User: What surface of the DUF370 domain-containing protein does this antibody Fv cover?

Target: MFLHLGRNISVRIADVVSIHDIRLFTAPGAPGCDLLQRQRAAGSVIDAAREKQPKSLIITEKNIYLSAISPMTLMRRARQTYGTTD

Starting binder: VH: QVQLQQSGPRLVRPSQTLSLTCAISGDSVDNDDMTWSWIRQSPSRGLEWLGRTYYVSSWRNDYAVSVKSRITVNPDTSRNQFTLQLNSVTPEDTALYYCARELPDLLLASWYFDYWGQGTLVTVSS VL: QSALTQPASVSGSPGQSITISCTGTSSDVGYLNWVSWYQQHPDKAPKVLLYEVNERPSGVSSRFSGSKSGNTASLTISGLQAEDQADYHCSSYDSSHLWVFGGGTKLTVL

The predicted pose of the binder on its target:
């Protein structure tokens, strides 16, 4: 089962650790911006938003992904695909 | 398109409060993608960042260590502006004051000042 | 917050390349890649040339490029033109997420 992040980029839902609002990692003064800078220097950031404004930051075991799809939408889709019905 | 228009007094007496206003057109002060800063410039110290205000779930402020005890930066959403208040000024606070918008590159987690006000030369003297 | 160190002045002839240095500490220029450069003409506000060491905002000439090694960043202006005569300021976002500026460099085009 895959979660689509944009631009022909999808990840296995089982590999997703967490889904965040991008602003928690790009707000001035937020410690999360250091993490994103370090992960980019390590080559561990994959841009699924490209020309669009990123809205979500998705952490997997290997990489961080940036998506233009909202964190609420991604979380909803991941829950529906993971075999739970509400 | 975005324009920052500054106003405020040009002469302030020592020990008083310096107050400046930056009016925004072409954007909104509560735009949660943006950060709004004050920067000053003097011949002896060059450019010096003073502080910022921004909205992420709530209003937040960050201030330079050198002025943190004396500075307040406040948004005013009803007038679409933000203000600088610097208390207990001395002649060392004489400078050209700028307001500026801090634009993010969210992919890089990086920022730069893309729009600046026209500058206000404030003299602190008796 | 400490000022970043820039040469007070540099000069060059039209068509030449020049480089302006900006030296800080491991807590600012050397911390991460938050280094930017601003151009300032007389009686004007600064205008961004580069951010994130060498990223150019839209509308900035490719004649401006940047690099960083350790605690020192560099702005290079290639194909020097008369309108490049201005003051140049470096800045860095430090490890406390506060901005620090350099003292500025006056570029004279001969």
């Amino acid at each position: 089962m895959f979660l689509h992040l944009g631009r022909n980029i999808s990840v296995r839902i089982a590999d997703v650790v967490s889904i965040h609002d991008i602003r928690l990692f790009t707000a001035p003064g937020a410690p999360g911006c250091d993490l994103l800078q370090r992960q980019r220097a390590a080559g561990s950031v994959i841009d699924a938003a490209r020309e669009k404004q990123p809205k979500s930051l998705i952490i997997t075991e290997k990489n961080i992904y940036l998506s233009a799809i909202s964190p609420m939408t991604l979380m909803r889709r991941a829950r529906q695909t993971y075999g739970t019905t509400d | 398109q975005v324009q920052l228009q500054q106003s405020g007094p040009r002469l302030v007496r020592p020990s008083q409060t310096l107050s400046l206003t930056c009016a925004i057109s072409g954007d909104s002060v509560d735009n949660d993608d943006m950060t709004w800063s004050w920067i000053r410039q003097s011949p002896s110290r060059g450019l010096e960042w003073l502080g910022r205000t921004y909205y992420v779930s709530s209003w937040r402020n960050d201030y330079a260590v050198s002025v943190k005890s004396r500075i307040t930066v406040n948004p005013d959403t009803s007038r679409n502006q933000f203000t600088l208040q610097l208390n207990s000024v001395t002649p060392e606070d004489t400078a050209l004051y700028y307001c500026a918008r801090e634009l993010p590159d969210l992919l890089l987690a990086s920022w730069y000042f893309d729009y600046w006000g026209q500058g206000t030369l404030v003299t602190v003297s008796s | 917050q400490s000022a970043l160190t820039q040469p007070a002045s540099v000069s060059g002839s039209p068509g030449q390349s020049i480089t302006i240095s900006c030296t800080g500490t491991s807590s600012d220029v050397g911390y991460l890649n938050w280094v930017s450069w601003y151009q300032q003409h007389p009686d004007k506000a600064p205008k961004v040339l580069l951010y994130e060491v060498n990223e150019r905002p839209s509308g900035v000439s490719s004649r401006f490029s940047g690099s960083k090694s350790g605690n020192t960043a560099s702005l290079t202006i290639s194909g020097l033109q008369a309108e490049d005569q201005a003051d140049y300021h470096c800045s860095s976002y430090d490890s406390s997420h506060l901005w620090v500026f350099g003292g500025g460099t006056k570029l004279t085009v001969l």

Reply: It covers a largely helical stretch from target Arg23 to Arg40, including a loop around Pro28, and reaches across to Asp47, Pro54 and Leu66. Heavy-chain CDR-H3 supplies mostly nonpolar side chains, while the light chain gathers around target Cys33, Asp34 and Gln37. Numbering is sequential along each chain, with no antibody scheme applied. All structures and outcomes here are computed, with no experimental backing. Each design is compared with the baseline, the best one so far.

User: Would heavy-chain L108A make the complex more or less stable?

Reply: More stable, by prediction. Like the leucine, this CDR-H3 alanine touches target Arg40 and hydrogen-bonds to target Gln37 through its backbone. Heavy-chain Ala109 trades its bond to Gln37 for packing, and light-chain Glu52 gains a salt bridge with Arg40, perhaps because the smaller side chain leaves the arginine room. This becomes the baseline.

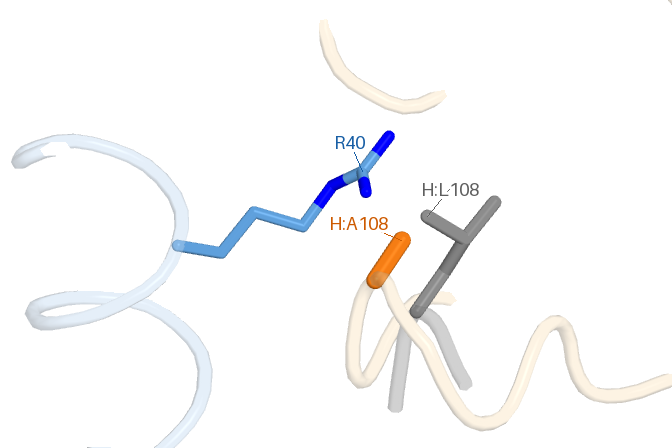
Heavy-chain L108A beside target Arg40, with the old side chain gray, the new one orange and the target blue. These views use one predicted model apiece and draw its polar contacts as dashes; the text follows the consensus of the predictions, so the two can differ.

User: Does it bind better with heavy-chain P104L/light-chain L32Y?

Reply: No, predicted binding is far worse. Heavy-chain Pro104 has no steady target contact, whereas light-chain Leu32 in CDR-L1 rests against target Asp34, Gln37 and Arg38. Tyrosine may crowd that helix, but no reliable pose emerges, and either edit could be responsible.

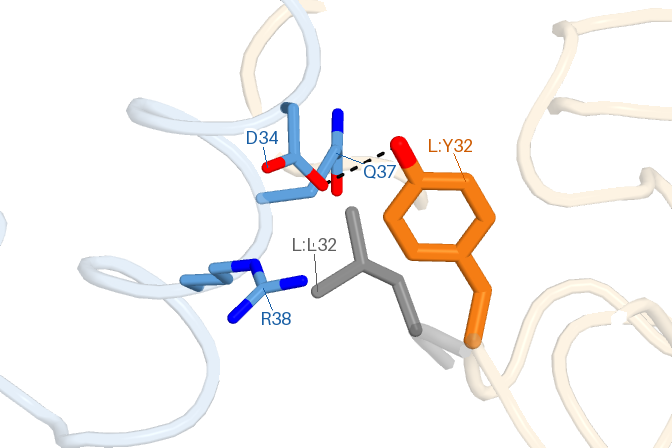
Light-chain L32Y with target Asp34, Gln37 and Arg38.

User: How does heavy-chain T35I/L106V affect the bound state?

Reply: The modelled bound state is about as stable as before. In CDR-H1, isoleucine meets target Pro28 as threonine does. In CDR-H3, valine keeps leucine's contacts with target Thr26 and Pro54 and adds Ile22. The baseline stays.

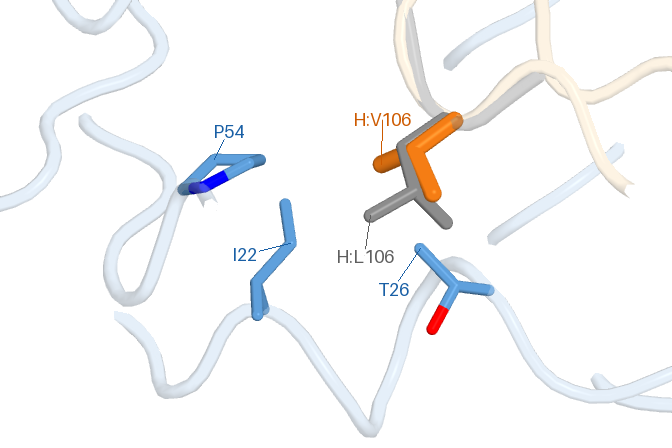
Heavy-chain L106V with target Ile22, Thr26 and Pro54.

User: What does heavy-chain L107D/light-chain W34M do to recognition?

Reply: Predicted recognition suffers greatly, with no dependable pose. Heavy-chain Leu107 lies against target Asp47 and Leu66, where aspartate might face charge repulsion. Light-chain Trp34 covers target Cys33, Asp34 and Gln37 with a broad ring that methionine lacks. The effects cannot be separated.

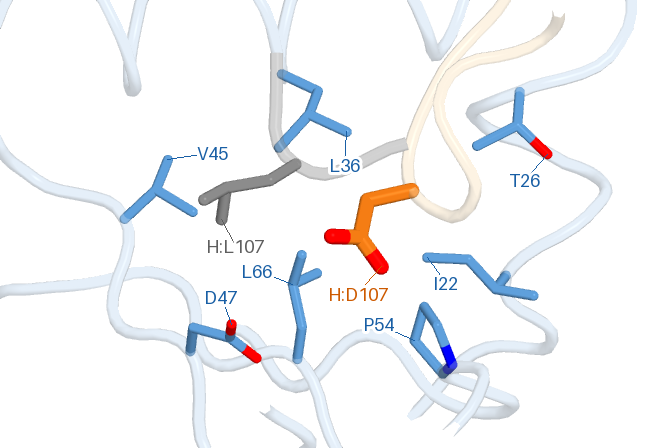
Heavy-chain L107D laid onto the baseline pose, with target Ile22, Thr26, Leu36, Val45, Asp47, Pro54 and Leu66.

User: Up, down or flat: binding after heavy-chain A109S/light-chain L32Y?

Reply: Sharply down in the prediction, which settles on no clear pose. Heavy-chain Ala109 sits against target Leu36 and Gln37, where a hydroxyl may fit poorly. Light-chain L32Y again accompanies a large loss, which casts suspicion on it without isolating it.

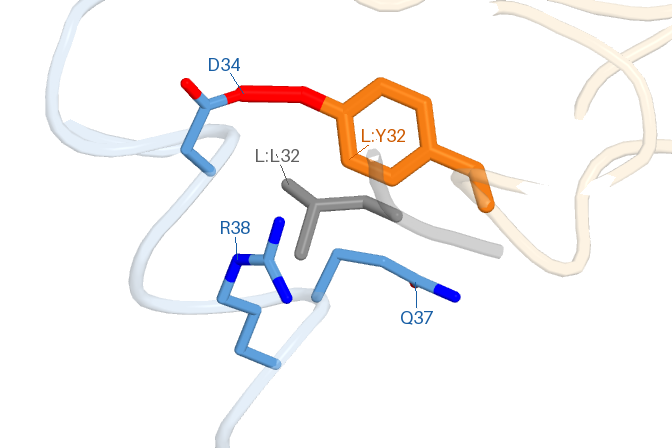
Light-chain L32Y beside target Asp34, Gln37 and Arg38.

User: Is the design with heavy-chain T35I alone a weaker or stronger partner?

Reply: Much weaker, as computed. Threonine touches target Pro28, but the isoleucine design cannot be placed with confidence. The same edit is tolerated alongside heavy-chain L106V, and the contacts do not explain the difference.

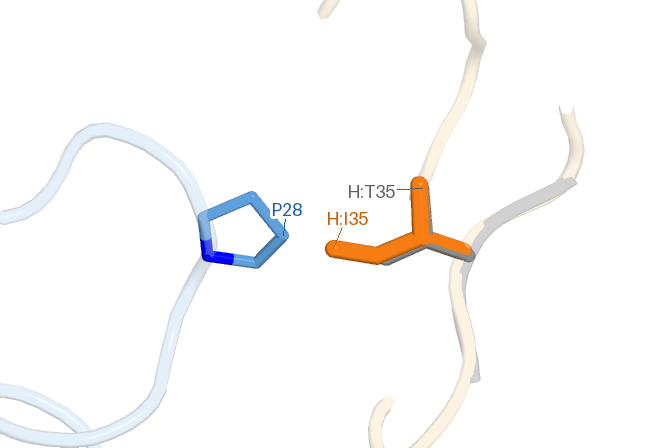
Heavy-chain T35I laid onto the baseline pose beside target Pro28.

User: Would heavy-chain L107F/light-chain L32R make the complex more or less stable?

Reply: Far less stable, by prediction, and the pose is uncertain. Phenylalanine may be too bulky beside target Asp47 and Leu66, while arginine puts a long, charged side chain where leucine meets target Asp34, Gln37 and Arg38. Either could spoil the fit.

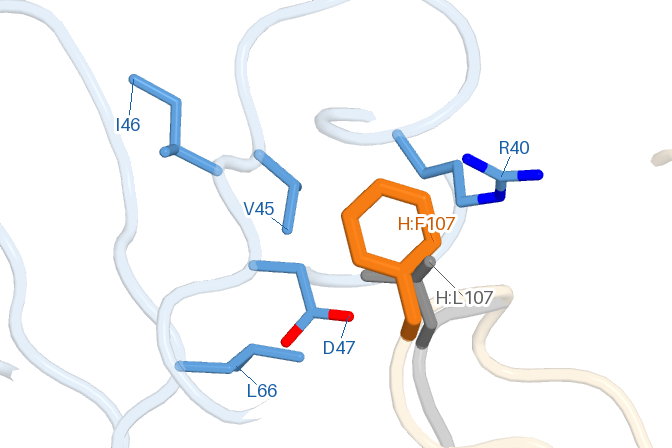
Heavy-chain L107F with target Arg40, Val45, Ile46, Asp47 and Leu66.

User: Does it bind better with heavy-chain L106V alone?

Reply: No, predicted binding is about the same. Valine again retains target Thr26 and Pro54 and picks up Ile22, so this patch seems to accept either aliphatic side chain. The baseline keeps leucine.

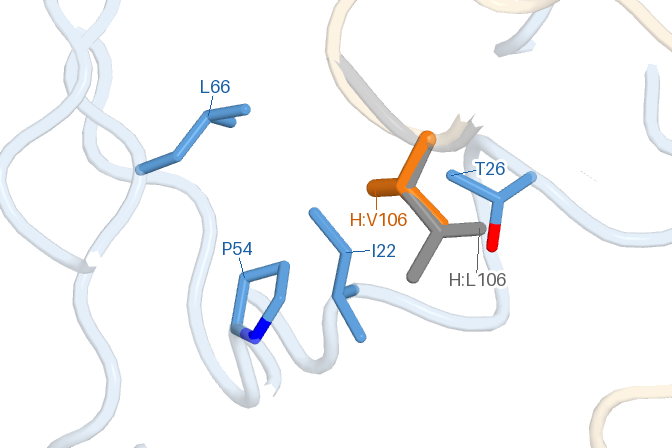
Heavy-chain L106V with target Ile22, Thr26, Pro54 and Leu66.

User: How would you characterise the bound state with heavy-chain S110H/light-chain N33T?

Reply: It is predicted to be strongly destabilised. Heavy-chain Ser110 grazes target Gln37, and light-chain Asn33 makes a backbone hydrogen bond to the same residue. A bulky histidine or a branched threonine could disturb that arrangement, though there is no trustworthy pose to show how.

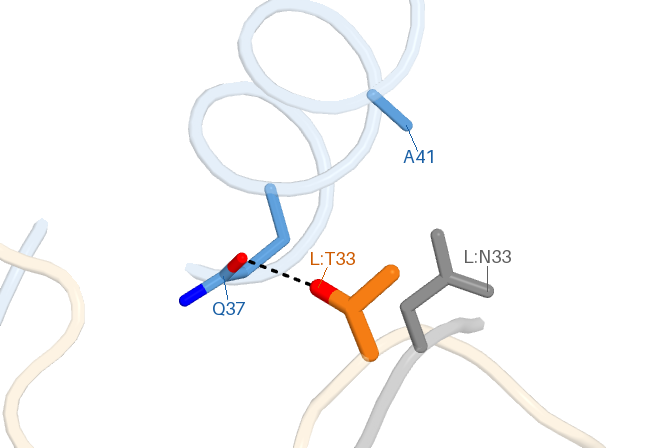
Light-chain N33T with target Gln37 and Ala41.

User: How does recognition change with heavy-chain D33G/light-chain Y31F?

Reply: Computed recognition looks essentially the same. Glycine gives up the hydrogen bond to target Gln53, and phenylalanine still lies against target Asp34 but lacks the hydroxyl to bond with it. Light-chain Asn33 also loses its bond to target Gln37. These bonds appear dispensable here, but the baseline stays.

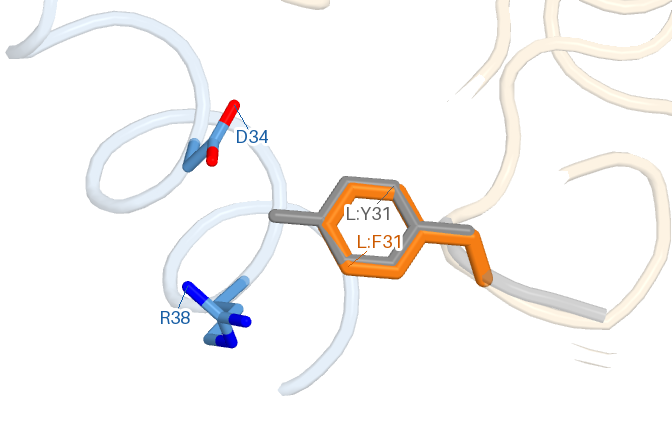
Light-chain Y31F with target Asp34 and Arg38.

User: Is binding up, down or flat after heavy-chain P104F/L106V?

Reply: Up, in the prediction. Phenylalanine reaches target Thr26 and Leu36, where proline makes no steady contact, and valine sits against target Ile22, Pro54 and Leu66. Heavy-chain Leu107 gains a backbone hydrogen bond to target Arg40 and heavy-chain Ser110 bonds to target Gln37, although some contacts lapse, including that of Leu107 with Leu66. Since L106V alone is neutral, the ring probably supplies the gain by filling unused space, possibly with valine's help. Both edits enter the baseline.

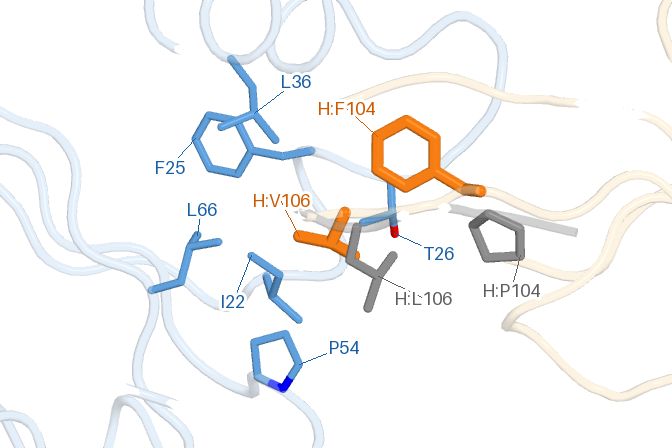
Heavy-chain P104F/L106V with target Ile22, Phe25, Thr26, Leu36, Pro54 and Leu66.

User: Does heavy-chain V106I/A108L give a weaker or stronger partner?

Reply: Weaker, as modelled. Isoleucine trades target Leu66 for Thr26, and leucine touches target Arg40 but loses alanine's backbone bond to Gln37. The hydrogen bonds from heavy-chain Leu107 and Ser110 also disappear. Added bulk may push the loop out of position, in keeping with the earlier preference for heavy-chain Ala108.

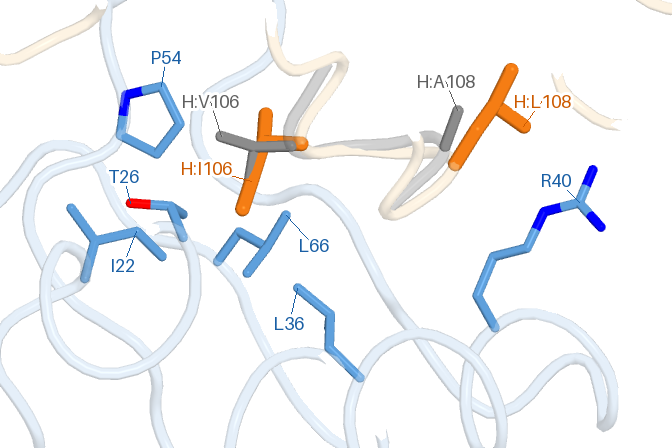
Heavy-chain V106I/A108L with target Ile22, Thr26, Leu36, Arg40, Pro54 and Leu66.

User: With heavy-chain W111F/light-chain L32G, is the complex more or less stable?

Reply: It is expected to be far less stable, with no convincing pose. Heavy-chain Trp111 touches target Cys33, and light-chain Leu32 touches target Asp34 and Gln37. Both edits shrink side chains facing one helix and may leave gaps, though neither is isolated.

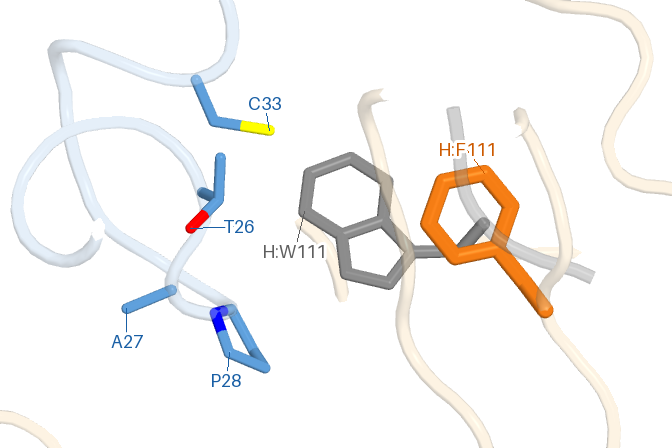
Heavy-chain W111F with target Thr26, Ala27, Pro28 and Cys33.

User: Does it bind better with heavy-chain T35I/light-chain E55N?

Reply: Yes, predicted binding is better. Isoleucine keeps the contact with target Pro28, which light-chain His97 now joins. In CDR-L2, asparagine gives up glutamate's salt bridge and only brushes target Arg40. Closer packing around the proline might help, but T35I alone does badly on an earlier baseline, so neither edit earns separate credit. Both are carried forward.

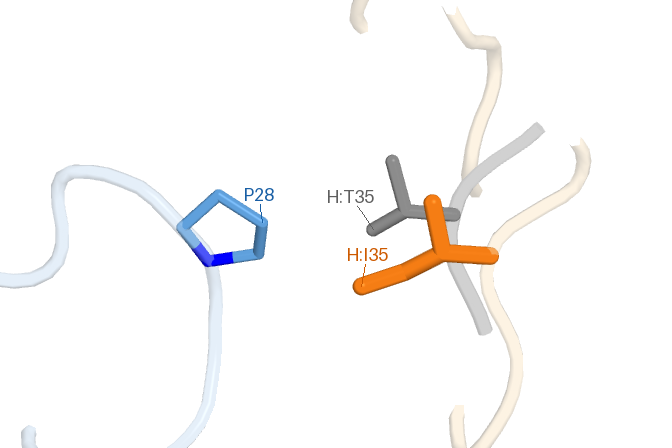
Heavy-chain T35I beside target Pro28.

User: What is the impact of heavy-chain A109H on the bound state?

Reply: The modelled bound state is greatly destabilised. Alanine nestles against target Leu36, Gln37 and Arg40, with a backbone bond to Gln37. Histidine touches and hydrogen-bonds only Arg40, and the pose shifts. Despite new packing by heavy-chain Phe104 and Val106, the salt bridge to target Arg23 and the bond to target Gln53 are lost. The site seems too tight for a ring.

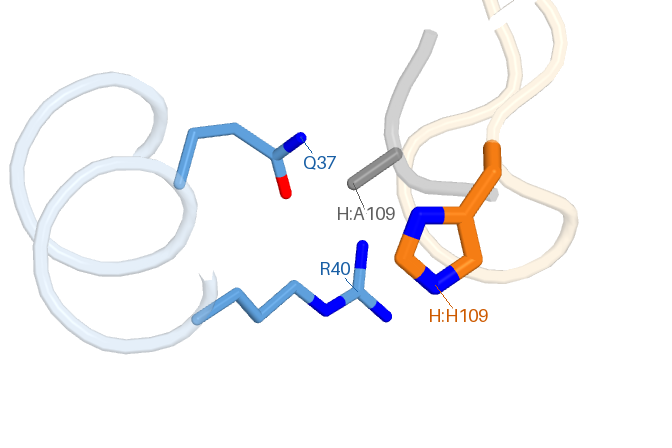
Heavy-chain A109H with target Gln37 and Arg40, the old binder laid onto the new pose.

User: How well is the target recognised after heavy-chain A108Q/light-chain W34I?

Reply: Predicted recognition suffers badly, leaving no reliable pose. Glutamine adds bulk where alanine's backbone bonds to target Gln37, and isoleucine removes the ring covering target Cys33, Asp34 and Gln37. Both replacements of light-chain Trp34 accompany large losses, though each comes with another edit.

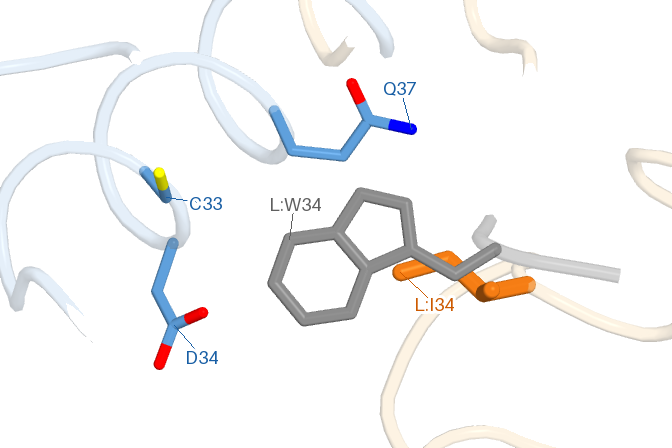
Light-chain W34I with target Cys33, Asp34 and Gln37.

User: Up, down or flat with light-chain L32N/N33S?

Reply: Computed binding is far down, and the placement is uncertain. Light-chain Leu32 rests on target Asp34 and Gln37, while light-chain Asn33 only skims target Gln37 and Ala41. Losing leucine's nonpolar surface is a plausible cause, but the serine may matter too.

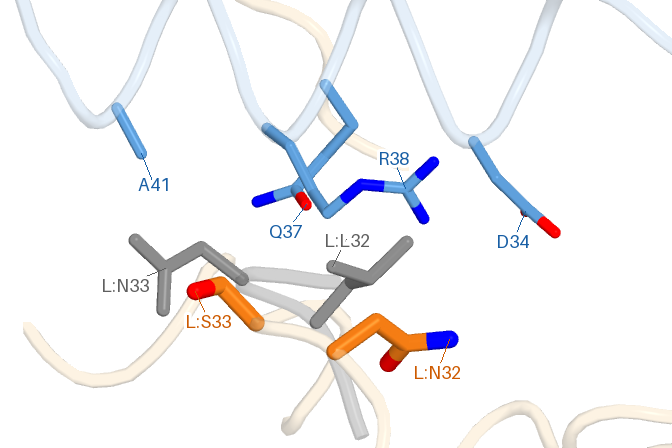
Light-chain L32N/N33S with target Asp34, Gln37, Arg38 and Ala41.

User: Is the design with light-chain N33T alone a weaker or stronger partner?

Reply: Much weaker, by prediction. Threonine hydrogen-bonds to target Gln37, which asparagine only skims, and light-chain Glu52 bonds to it too. However, heavy-chain Ala108 and Ala109 lose their backbone bonds to that glutamine, and heavy-chain Asp33 loses its bond to target Gln53. The new partners may draw Gln37 away from CDR-H3, so an added hydrogen bond can cost more than it brings.

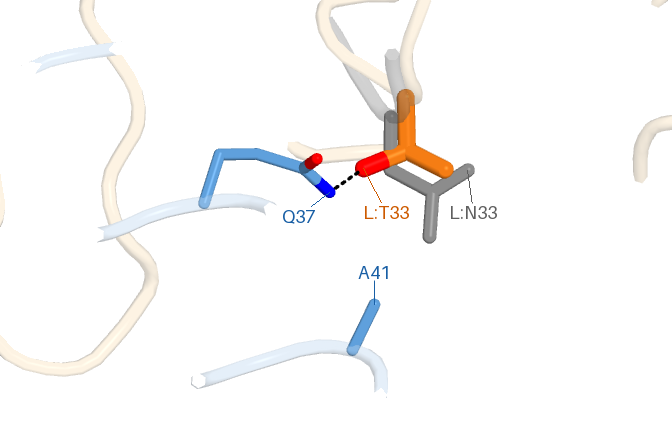
Light-chain N33T beside target Gln37 and Ala41.

User: Which design is best overall?

Reply: The one carrying heavy-chain T35I/P104F/L106V/L108A and light-chain E55N. It has a confidently modelled interface and is predicted to bind far better than the start.

Its sequence: VH: QVQLQQSGPRLVRPSQTLSLTCAISGDSVDNDDMIWSWIRQSPSRGLEWLGRTYYVSSWRNDYAVSVKSRITVNPDTSRNQFTLQLNSVTPEDTALYYCARELFDVLAASWYFDYWGQGTLVTVSS VL: QSALTQPASVSGSPGQSITISCTGTSSDVGYLNWVSWYQQHPDKAPKVLLYEVNNRPSGVSSRFSGSKSGNTASLTISGLQAEDQADYHCSSYDSSHLWVFGGGTKLTVL

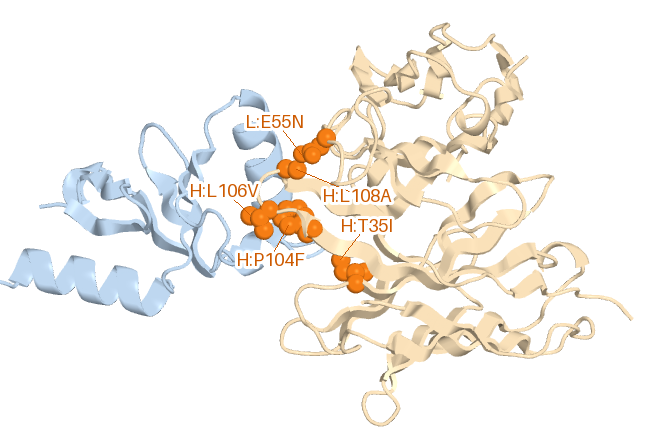
The whole final complex, with the target pale blue, the binder pale orange and side chains that differ from the start as orange spheres.

User: What does this target want from a binder?

Reply: The predictions favor nonpolar packing from CDR-H3: aromatic heavy-chain Phe104 against target Thr26 and Leu36, and compact heavy-chain Val106 against target Ile22, Pro54 and Leu66. They favor small residues at heavy-chain Ala108, Ala109 and Ser110, which hydrogen-bond to target Gln37. Around these, heavy-chain Ile35, Arg52 and Tyr54 and light-chain His97 surround target Pro28, though the isoleucine's effect depends on its background. Acidic heavy-chain Asp32 and light-chain Glu52 pair with target Arg23 and Arg40, respectively.

They also favor keeping heavy-chain Leu107 and Trp111 and light-chain Leu32 and Trp34, although that evidence comes only from paired edits. They argue against bulk at heavy-chain positions 108 and 109, and against replacing light-chain Asn33 with threonine, which appears to compete with the heavy-chain backbone for target Gln37.